# Designing an antibody Fv against UPF0235 protein UR66_C0005G0007

The binder covers a patch of strands and adjoining loops on the bacterial UPF0235 protein UR66_C0005G0007, where arginine, lysine and aspartate side chains lie among nonpolar ones.

Target sequence: MRIYARVIARSSRNEIKKMGEGDYKIKVTAPPVDGEANEMLIKILAKYFGVAKNAVNIVGGKSAKIKMIDILK

Starting design: VH: EVQLVQSGAEVKKPGSSVKVSCKASGYTFTDDEIHWVRQAPGQGLEWIGEIDPGSGVAKYNQKFKDRATLTVDKSTSTAYMELSSLRSEDTAVYYCAREIEDDIVPTLDVWGQGTLVTVSS VL: DIQMTQSPSSVSASVGDRVTITCKASQSIRNFLAWYQQKPGKSPKLLIYKANNLQSGVPSRFSDSGSGTDFTLTISSLQPEDFATYFCQQGLMDEITFGGGTKVEIK

A model of the two together, with the target as the first chain:
Amino acid sequence: MRIYARVIARSSRNEIKKMGEGDYKIKVTAPPVDGEANEMLIKILAKYFGVAKNAVNIVGGKSAKIKMIDILK
Amino acid sequence: EVQLVQSGAEVKKPGSSVKVSCKASGYTFTDDEIHWVRQAPGQGLEWIGEIDPGSGVAKYNQKFKDRATLTVDKSTSTAYMELSSLRSEDTAVYYCAREIEDDIVPTLDVWGQGTLVTVSS
Amino acid sequence: DIQMTQSPSSVSASVGDRVTITCKASQSIRNFLAWYQQKPGKSPKLLIYKANNLQSGVPSRFSDSGSGTDFTLTISSLQPEDFATYFCQQGLMDEITFGGGTKVEIK
């Protein structure tokens, strides 16, 4: 399935909020530097959807405000 | 009721700095990003940047990155925008605005009343 | 960044007229578009978010159509309180960008 996620880095805690069908706002504690926020994002989504980390793929917008993510379930 | 109340109009000389305040009420201040947008007289809207009040992390329009500083004070639920090295083309109304809670897009549902900053020699 | 090209820059219209305003993105923004109304001396007011979502309290005569790159705001029957400037806005990229605005004036 495909989802769209707004990711906010360097937050005080990790948090995932469903904002609509397939739309998520996600806070991560990792800094907004080269891949750290994206790696933490993958961990949070894998846990949330109950899948392996390699089932979570950022397929578009890796540097954009809103990321396009495929979840293989 | 959600409100953003900004500090009053300012007259500044070129080369100086201005700091505009934006006090939030009626919602949990740390829940939603605060954006800053300006409008020069007779012109359109220009995005300056945004700040996450929970983390204090700001993002800036590249045009302003070297001159603008966005901060928050969680204890007073107040956001600040400081613009340094002012020039006459910085004369504008400066707005703070809250990002909509119910969506992932940075859509601005509540706006402050605006603060006129006039830069003149 | 994504440029938003808005047209026309102004339109002269009478009460009861149908008014259309277009907004074109330099690349696809899906439906991540908003519309704002601004009256002279006032802050912008959100009308429509995520393209087809009418903000609470906004009259049903306001509507949006389009997706991807081409969007149209329609006012089906212009009322006296609708004379204002309208802005589109994209929110997909890290830098928010606005259209140049469309001023709707009394004919």

Binder residues carry H: (heavy chain) or L: (light chain), and residues without a prefix belong to the target. Numbering is sequential along each chain. All structures and outcomes here are computed predictions, with nothing measured at the bench. Each variant is made from the current lead, initially the starting design, and compared with it.

## Variant 1

H:E50 in CDR-H2 forms salt bridges with R6 and K65, while H:E33 in CDR-H1 grazes R6 and H:E101 in CDR-H3 grazes M19. What do H:E33->F, H:E50->Y and H:E101->I do together?

Prediction: They are expected to impair binding and are dropped. No reliable pose emerges. Removing acids near basic target residues is a plausible cause, but no mutation can be singled out.

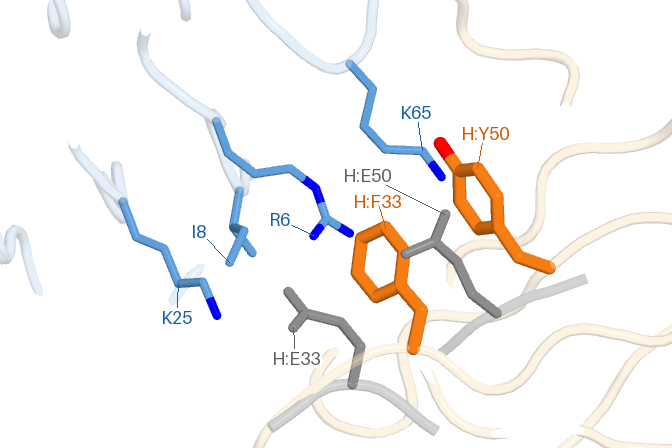
H:E33->F and H:E50->Y near R6, I8, K25 and K65, with old side chains gray, new ones orange and target residues blue. Here and below, any dashes link polar atoms that lie close in one sampled model; a bond that most other predictions lack is treated as absent in the text.

## Variant 2

H:I104 in CDR-H3 nestles against Y4, R6, M19, D23, Y24, K25 and I66, and its backbone hydrogen-bonds to R6. What follows from H:I104->A?

Prediction: The modelled complex is greatly destabilized, so isoleucine stays. The binder can no longer be placed with confidence, probably because alanine's methyl group cannot cover this broad patch.

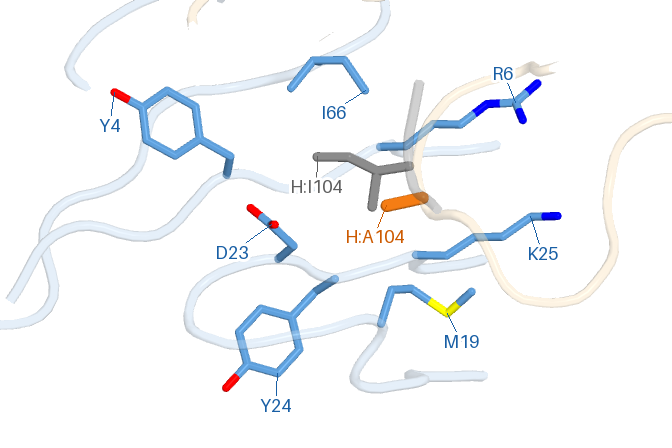
H:I104->A among Y4, R6, M19, D23, Y24, K25 and I66.

## Variant 3

L:M93 in CDR-L3 only brushes A64 and K65. How does L:M93->E fare?

Prediction: Computed binding hardly changes, and the current lead stands. The glutamate finds no lasting partner. The H:D103 backbone bonds to K25 and L:D94 settles against K65, perhaps offsetting the loss of H:V57's contact with R10.

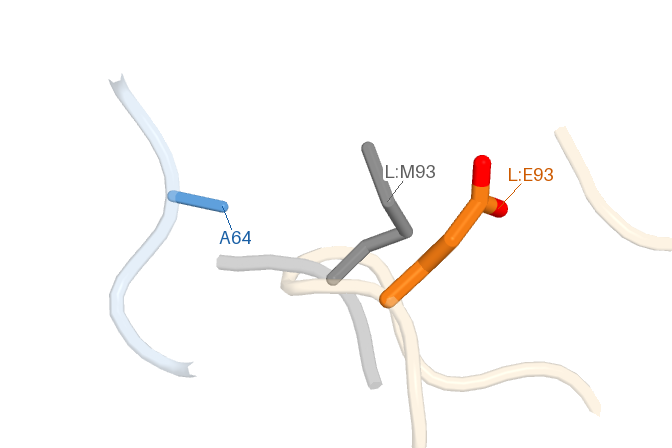
L:M93->E beside A64.

## Variant 4

L:D94 in CDR-L3 hydrogen-bonds to the backbone of K65. What is the effect of L:D94->Y?

Prediction: By the model, this variant is less likely to bind, and it is set aside. Its pose is uncertain, but a bulky ring may be unable to reproduce the short carboxylate's hydrogen bond.

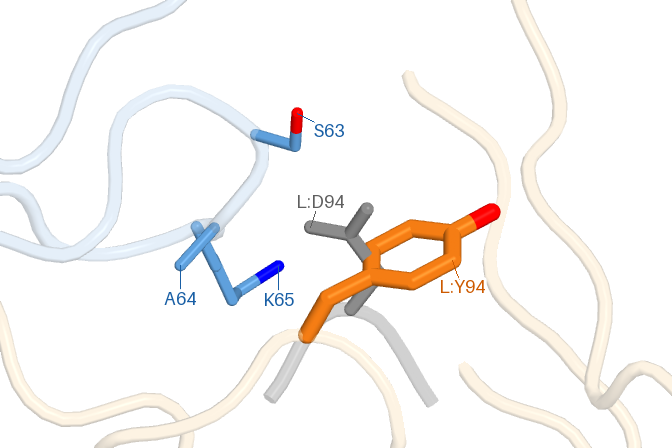
L:D94->Y beside S63, A64 and K65.

## Variant 5

H:E33 makes only glancing contact with R6. What happens when H:E33->D shortens the side chain?

Prediction: The variant is about level by the score and is not adopted. Aspartate forms a salt bridge with R6, and H:D103 no longer sits near the like-charged D23. The contacts do not explain why this brings no gain.

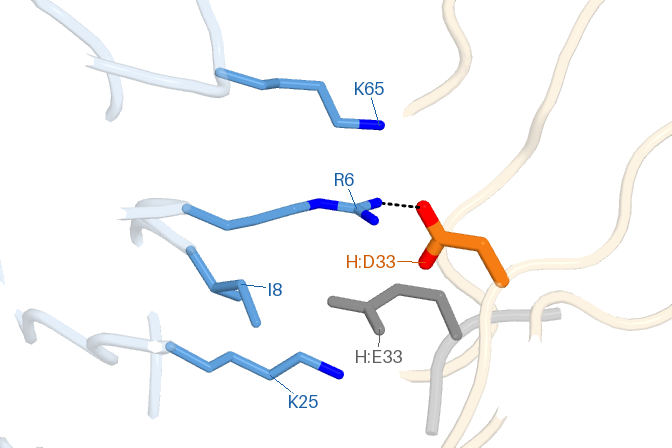
H:E33->D with R6, I8, K25 and K65.

## Variant 6

H:V105 in CDR-H3 lightly touches R6 and I66. What comes of H:V105->I?

Prediction: The mutation is predicted to stabilize the complex, and this variant becomes the current lead. Isoleucine touches the same residues just as lightly, but the backbones of H:E101 and H:D103 now hydrogen-bond to K25, and L:L92 bonds backbone to backbone with K65. The larger side chain may help indirectly by settling the loops.

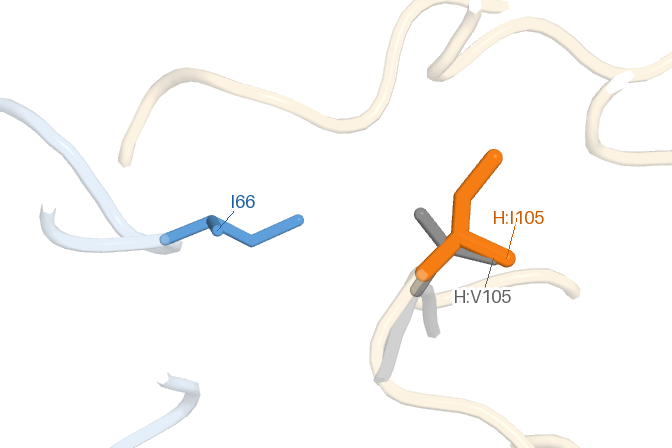
H:V105->I next to I66.

## Variant 7

H:E33 still sits at the fringe of R6. How does H:E33->Y compare?

Prediction: Modelled binding improves, making this the current lead. Tyrosine rests against I8, although H:E50 loses its salt bridge with R6. The ring probably covers nonpolar surface that suits neither glutamate nor aspartate.

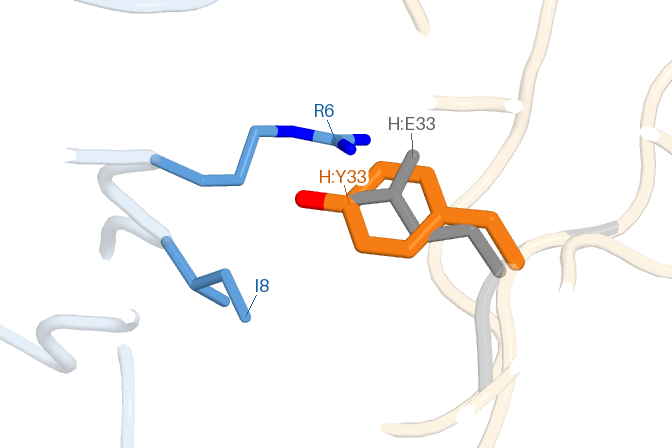
H:E33->Y with R6 and I8.

## Variant 8

In the current lead, L:M93 lies against S63 and A64. What does L:M93->D do?

Prediction: It is inferior by the score, so methionine stays. Aspartate merely grazes K65, and packing is lost between H:S55 and R10, H:I104 and I66, and H:P106 and K65. An acid may cost more than in variant 3 because this one is shorter, or because methionine now has contacts to lose.

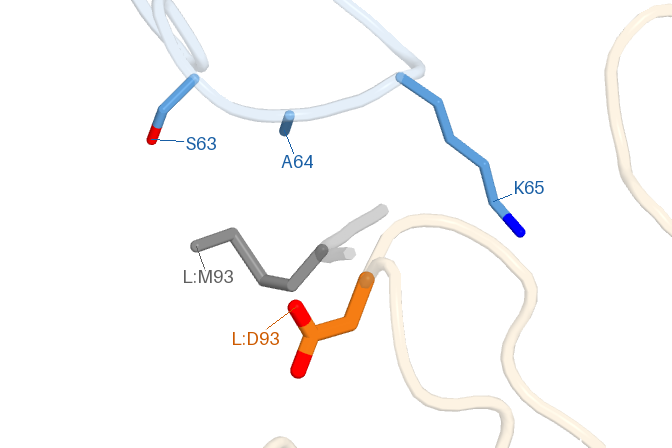
L:M93->D beside S63, A64 and K65.

## Variant 9

H:E101 hydrogen-bonds to K25 through its backbone. What results from H:E101->L?

Prediction: Leucine is expected to destabilize the complex and is not kept. The backbone bond survives and L:D94 meets A64, but H:Y33 leaves I8, and both L:M93 and L:D94 let go of S63. Negative charge near K25 may help orient the binder.

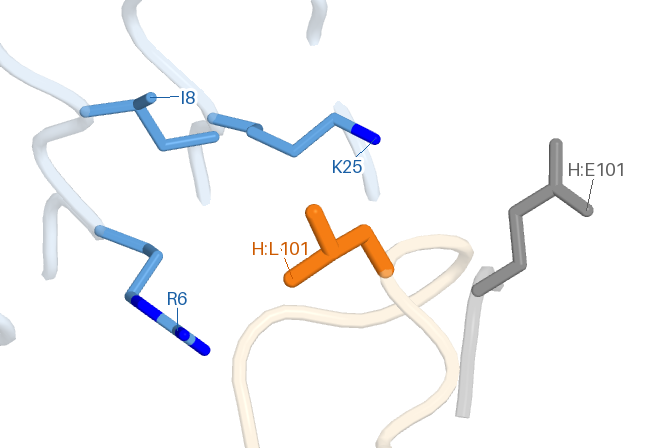
H:E101->L with R6, I8 and K25.

## Variant 10

L:G91 in CDR-L3 just reaches K65 and I66. How does the complex respond to L:G91->Q?

Prediction: Binding becomes far less likely, by the model, and glycine is retained. Glutamine only skims I66. Although H:E99 gains a salt bridge with K65 and L:D94 meets A64, L:L92 loses its backbone bond with K65 and H:Y33 leaves I8. A side chain here may distort the loop.

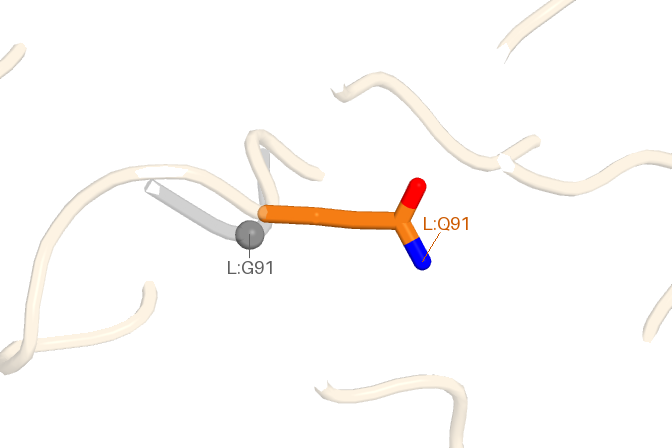
L:G91->Q, with no target residue near enough to draw.

## Variant 11

H:Y33 contacts I8, H:V57 in CDR-H2 contacts R10 and P32, and L:I96 in CDR-L3 contacts K65. What is the joint effect of H:Y33->D, H:V57->K and L:I96->L?

Prediction: Computed binding is severely impaired, and all are discarded. Aspartate forms salt bridges with R6 and K65, but lysine only brushes P32 and leucine makes no lasting contact. H:S55, H:I104 and H:P106 also lose packing. These losses seem to outweigh the new charge pairs, though each mutation's share is unknown.

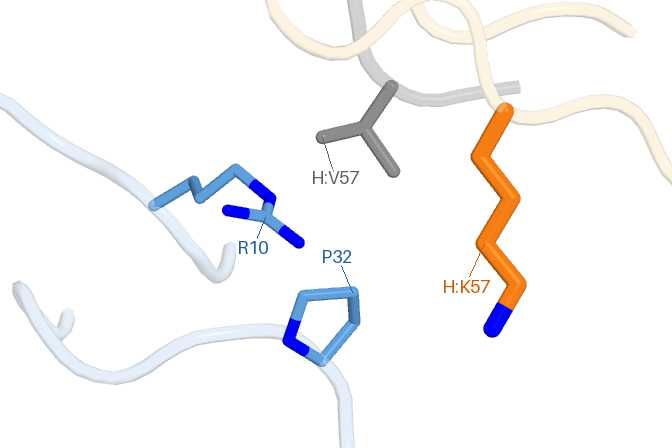
H:V57->K near R10 and P32.

## Variant 12

L:F32 in CDR-L1 leans on Y4 and I66. What happens with the larger ring of L:F32->W?

Prediction: The variant is far inferior by the score, so phenylalanine stays. Tryptophan keeps both partners, but L:L92 loses its backbone bonds with K65 and I66, and L:M93 leaves S63. The added bulk may push CDR-L3 out of position.

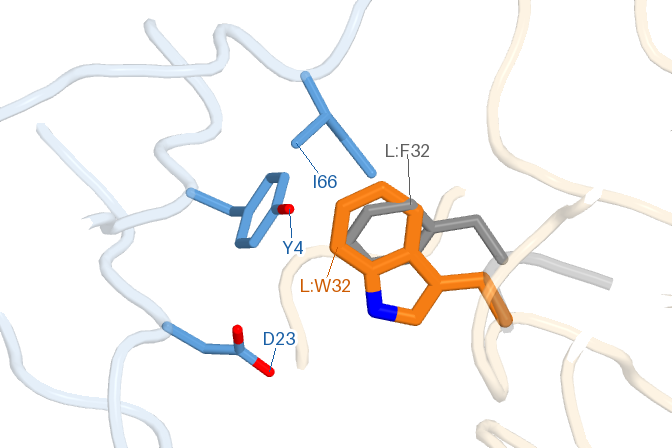
L:F32->W with Y4, D23 and I66.

## Variant 13

H:D32 in CDR-H1 has no regular target partner, while in CDR-H3, H:I100 grazes K25 and H:P106 rests on K65. What do H:D32->Y, H:I100->D and H:P106->L do together?

Prediction: They are predicted to improve binding and all enter the current lead. H:L106 lies against R6, K65 and I66, the backbones of H:D100 and H:D103 hydrogen-bond to R6, and H:E99 forms a salt bridge with K65. H:Y33 shifts from I8 to K65, H:S55 leaves R10, and H:Y32 stays unengaged. Closer enclosure of R6 and K65 may explain the gain, as may H:D103 moving away from D23, but no single mutation can be credited.

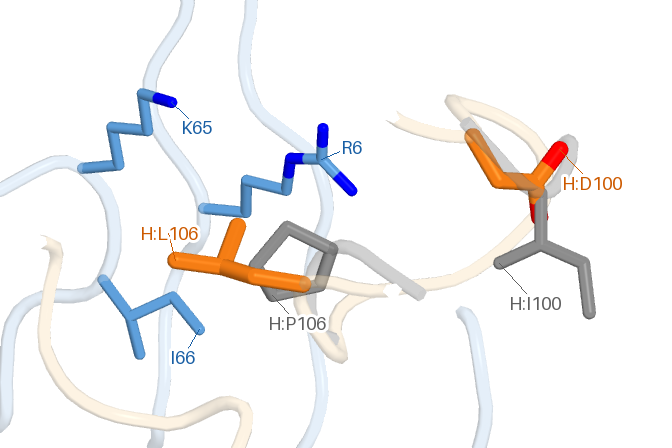
H:P106->L and H:I100->D with R6, K65 and I66.

## Variant 14

H:S55 in CDR-H2 now lacks a lasting contact, the H:D103 backbone bonds to R6, and H:I104 lies against Y4, A5, R6, D23 and I66. How do H:S55->F, H:D103->N and H:I104->P fare?

Prediction: They strongly destabilize the modelled complex and are dropped. Phenylalanine reaches R10, P31 and P32, and asparagine keeps the backbone bond, but proline packs only against M19. Losing isoleucine is a likely cause, given variant 2, although it is not isolated here.

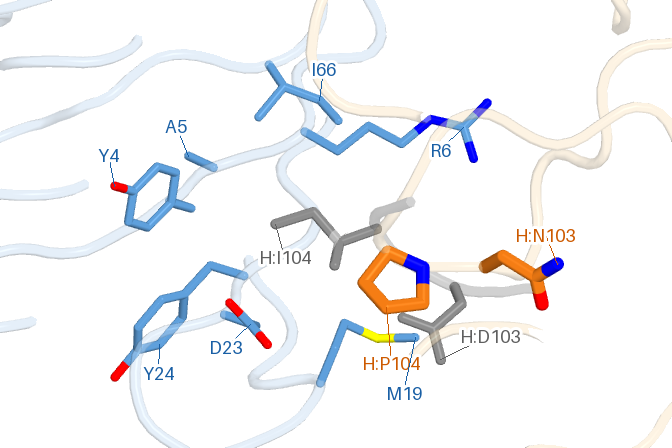
H:I104->P and H:D103->N among Y4, A5, R6, M19, D23, Y24 and I66.

## Variant 15

The H:D100 backbone bonds to R6, and L:F32 contacts Y4 and I66. L:D94 lies against A64 and K65, bonding to the latter's backbone. What follows from H:D100->P, L:F32->W and L:D94->E?

Prediction: The model makes this variant much less likely to bind, and the current lead stands. The new residues keep most of those contacts, but H:I105 loses its backbone bond to R6 and L:L92 leaves I66. Tryptophan is a suspect after variant 12, though the other mutations may contribute.

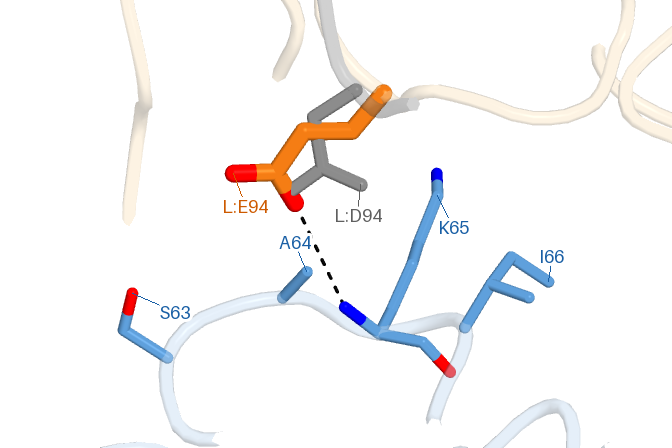
L:D94->E beside S63, A64, K65 and I66.

## Variant 16

H:E101 still holds K25 through a backbone hydrogen bond. What does H:E101->D change?

Prediction: Expected binding is essentially the same, so glutamate remains. Aspartate keeps the bond. Since leucine also kept it yet fared worse, charge or polarity seems to matter more here than length.

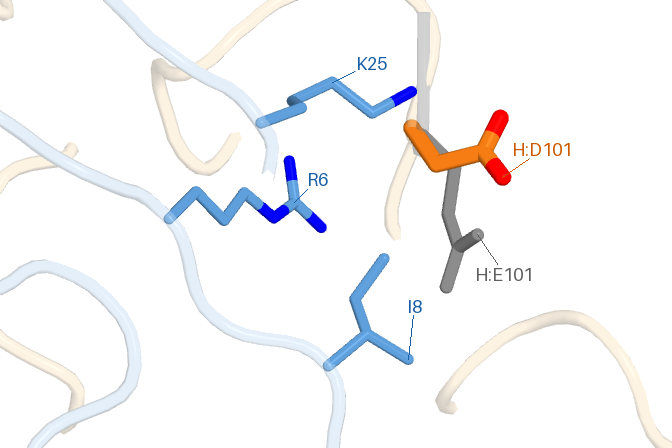
H:E101->D with R6, I8 and K25.

## Variant 17

H:L106 contacts R6, K65 and I66, L:G91 skims I66, and L:D94 engages A64 and K65. What comes of H:L106->D, L:G91->Y and L:D94->T?

Prediction: A large impairment of binding is predicted, and none is kept. Without a trustworthy pose, the cause is uncertain. Placing a charge against I66, crowding the glycine site and disturbing the bond to K65's backbone are all candidates.

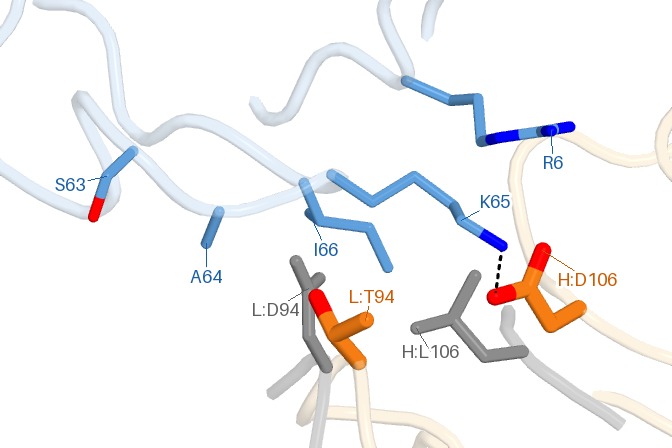
L:D94->T and H:L106->D with R6, S63, A64, K65 and I66.

## Variant 18

H:D103 uses its backbone to hydrogen-bond to R6. How does H:D103->E compare?

Prediction: The two are comparable by the score, and aspartate stays. The bond persists, presumably because it needs no particular side chain. H:I104 loses contact with A5 and R6 at no evident cost.

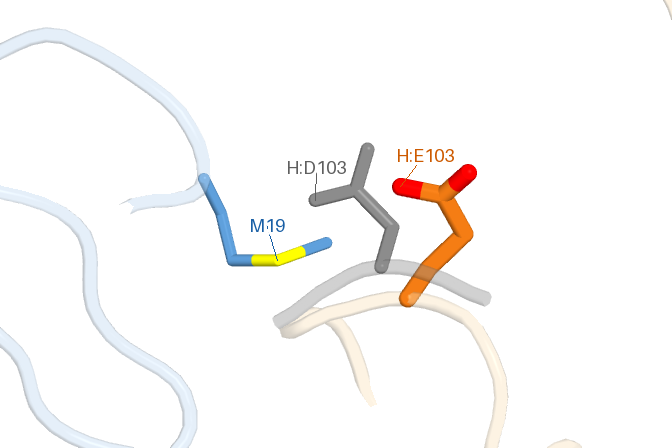
H:D103->E near M19.

## What this target wants from a binder

The best design overall is variant 13, carrying H:D32->Y, H:E33->Y, H:I100->D, H:V105->I and H:P106->L. It is predicted to bind far better than the starting design, with moderate confidence in the modelled interface.

Final design: VH: EVQLVQSGAEVKKPGSSVKVSCKASGYTFTDYYIHWVRQAPGQGLEWIGEIDPGSGVAKYNQKFKDRATLTVDKSTSTAYMELSSLRSEDTAVYYCAREDEDDIILTLDVWGQGTLVTVSS VL: DIQMTQSPSSVSASVGDRVTITCKASQSIRNFLAWYQQKPGKSPKLLIYKANNLQSGVPSRFSDSGSGTDFTLTISSLQPEDFATYFCQQGLMDEITFGGGTKVEIK

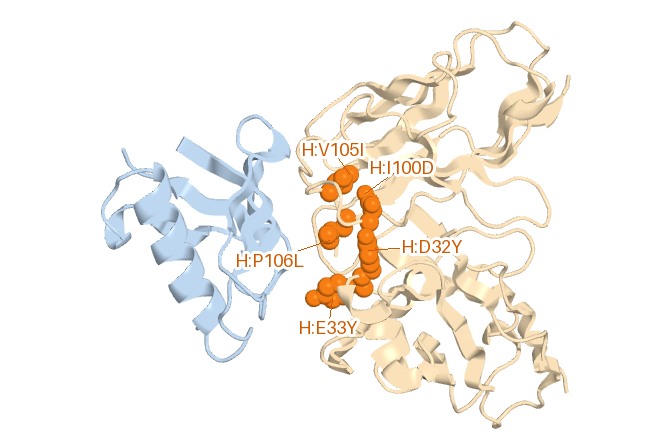
The whole final complex, with the target pale blue, the binder pale orange and side chains that differ from the start as orange spheres.

The predictions favor a nonpolar core over Y4 and I66, built from isoleucine at H:104, phenylalanine at L:32 and leucines at H:106 and L:92. Tyrosine at H:33 and isoleucine at H:105 each improve predicted binding as single mutations.

Around that core, the favored design matches the target's charges. H:E99 pairs with R6 and K65, H:E50 with K65, and L:R30 and L:K50 with D23. The CDR-H3 backbone hydrogen-bonds to R6 and K25, with either acid tolerated at H:101 and H:103. L:D94 and H:K59 hold the target's backbone at K65 and S63, respectively.

The predictions argue against shrinking H:I104, adding bulk at L:G91, L:F32 or L:D94, and placing leucine at H:101 or aspartate at L:93. They also favor preserving close packing over adding salt bridges, which bring no computed gain at H:33.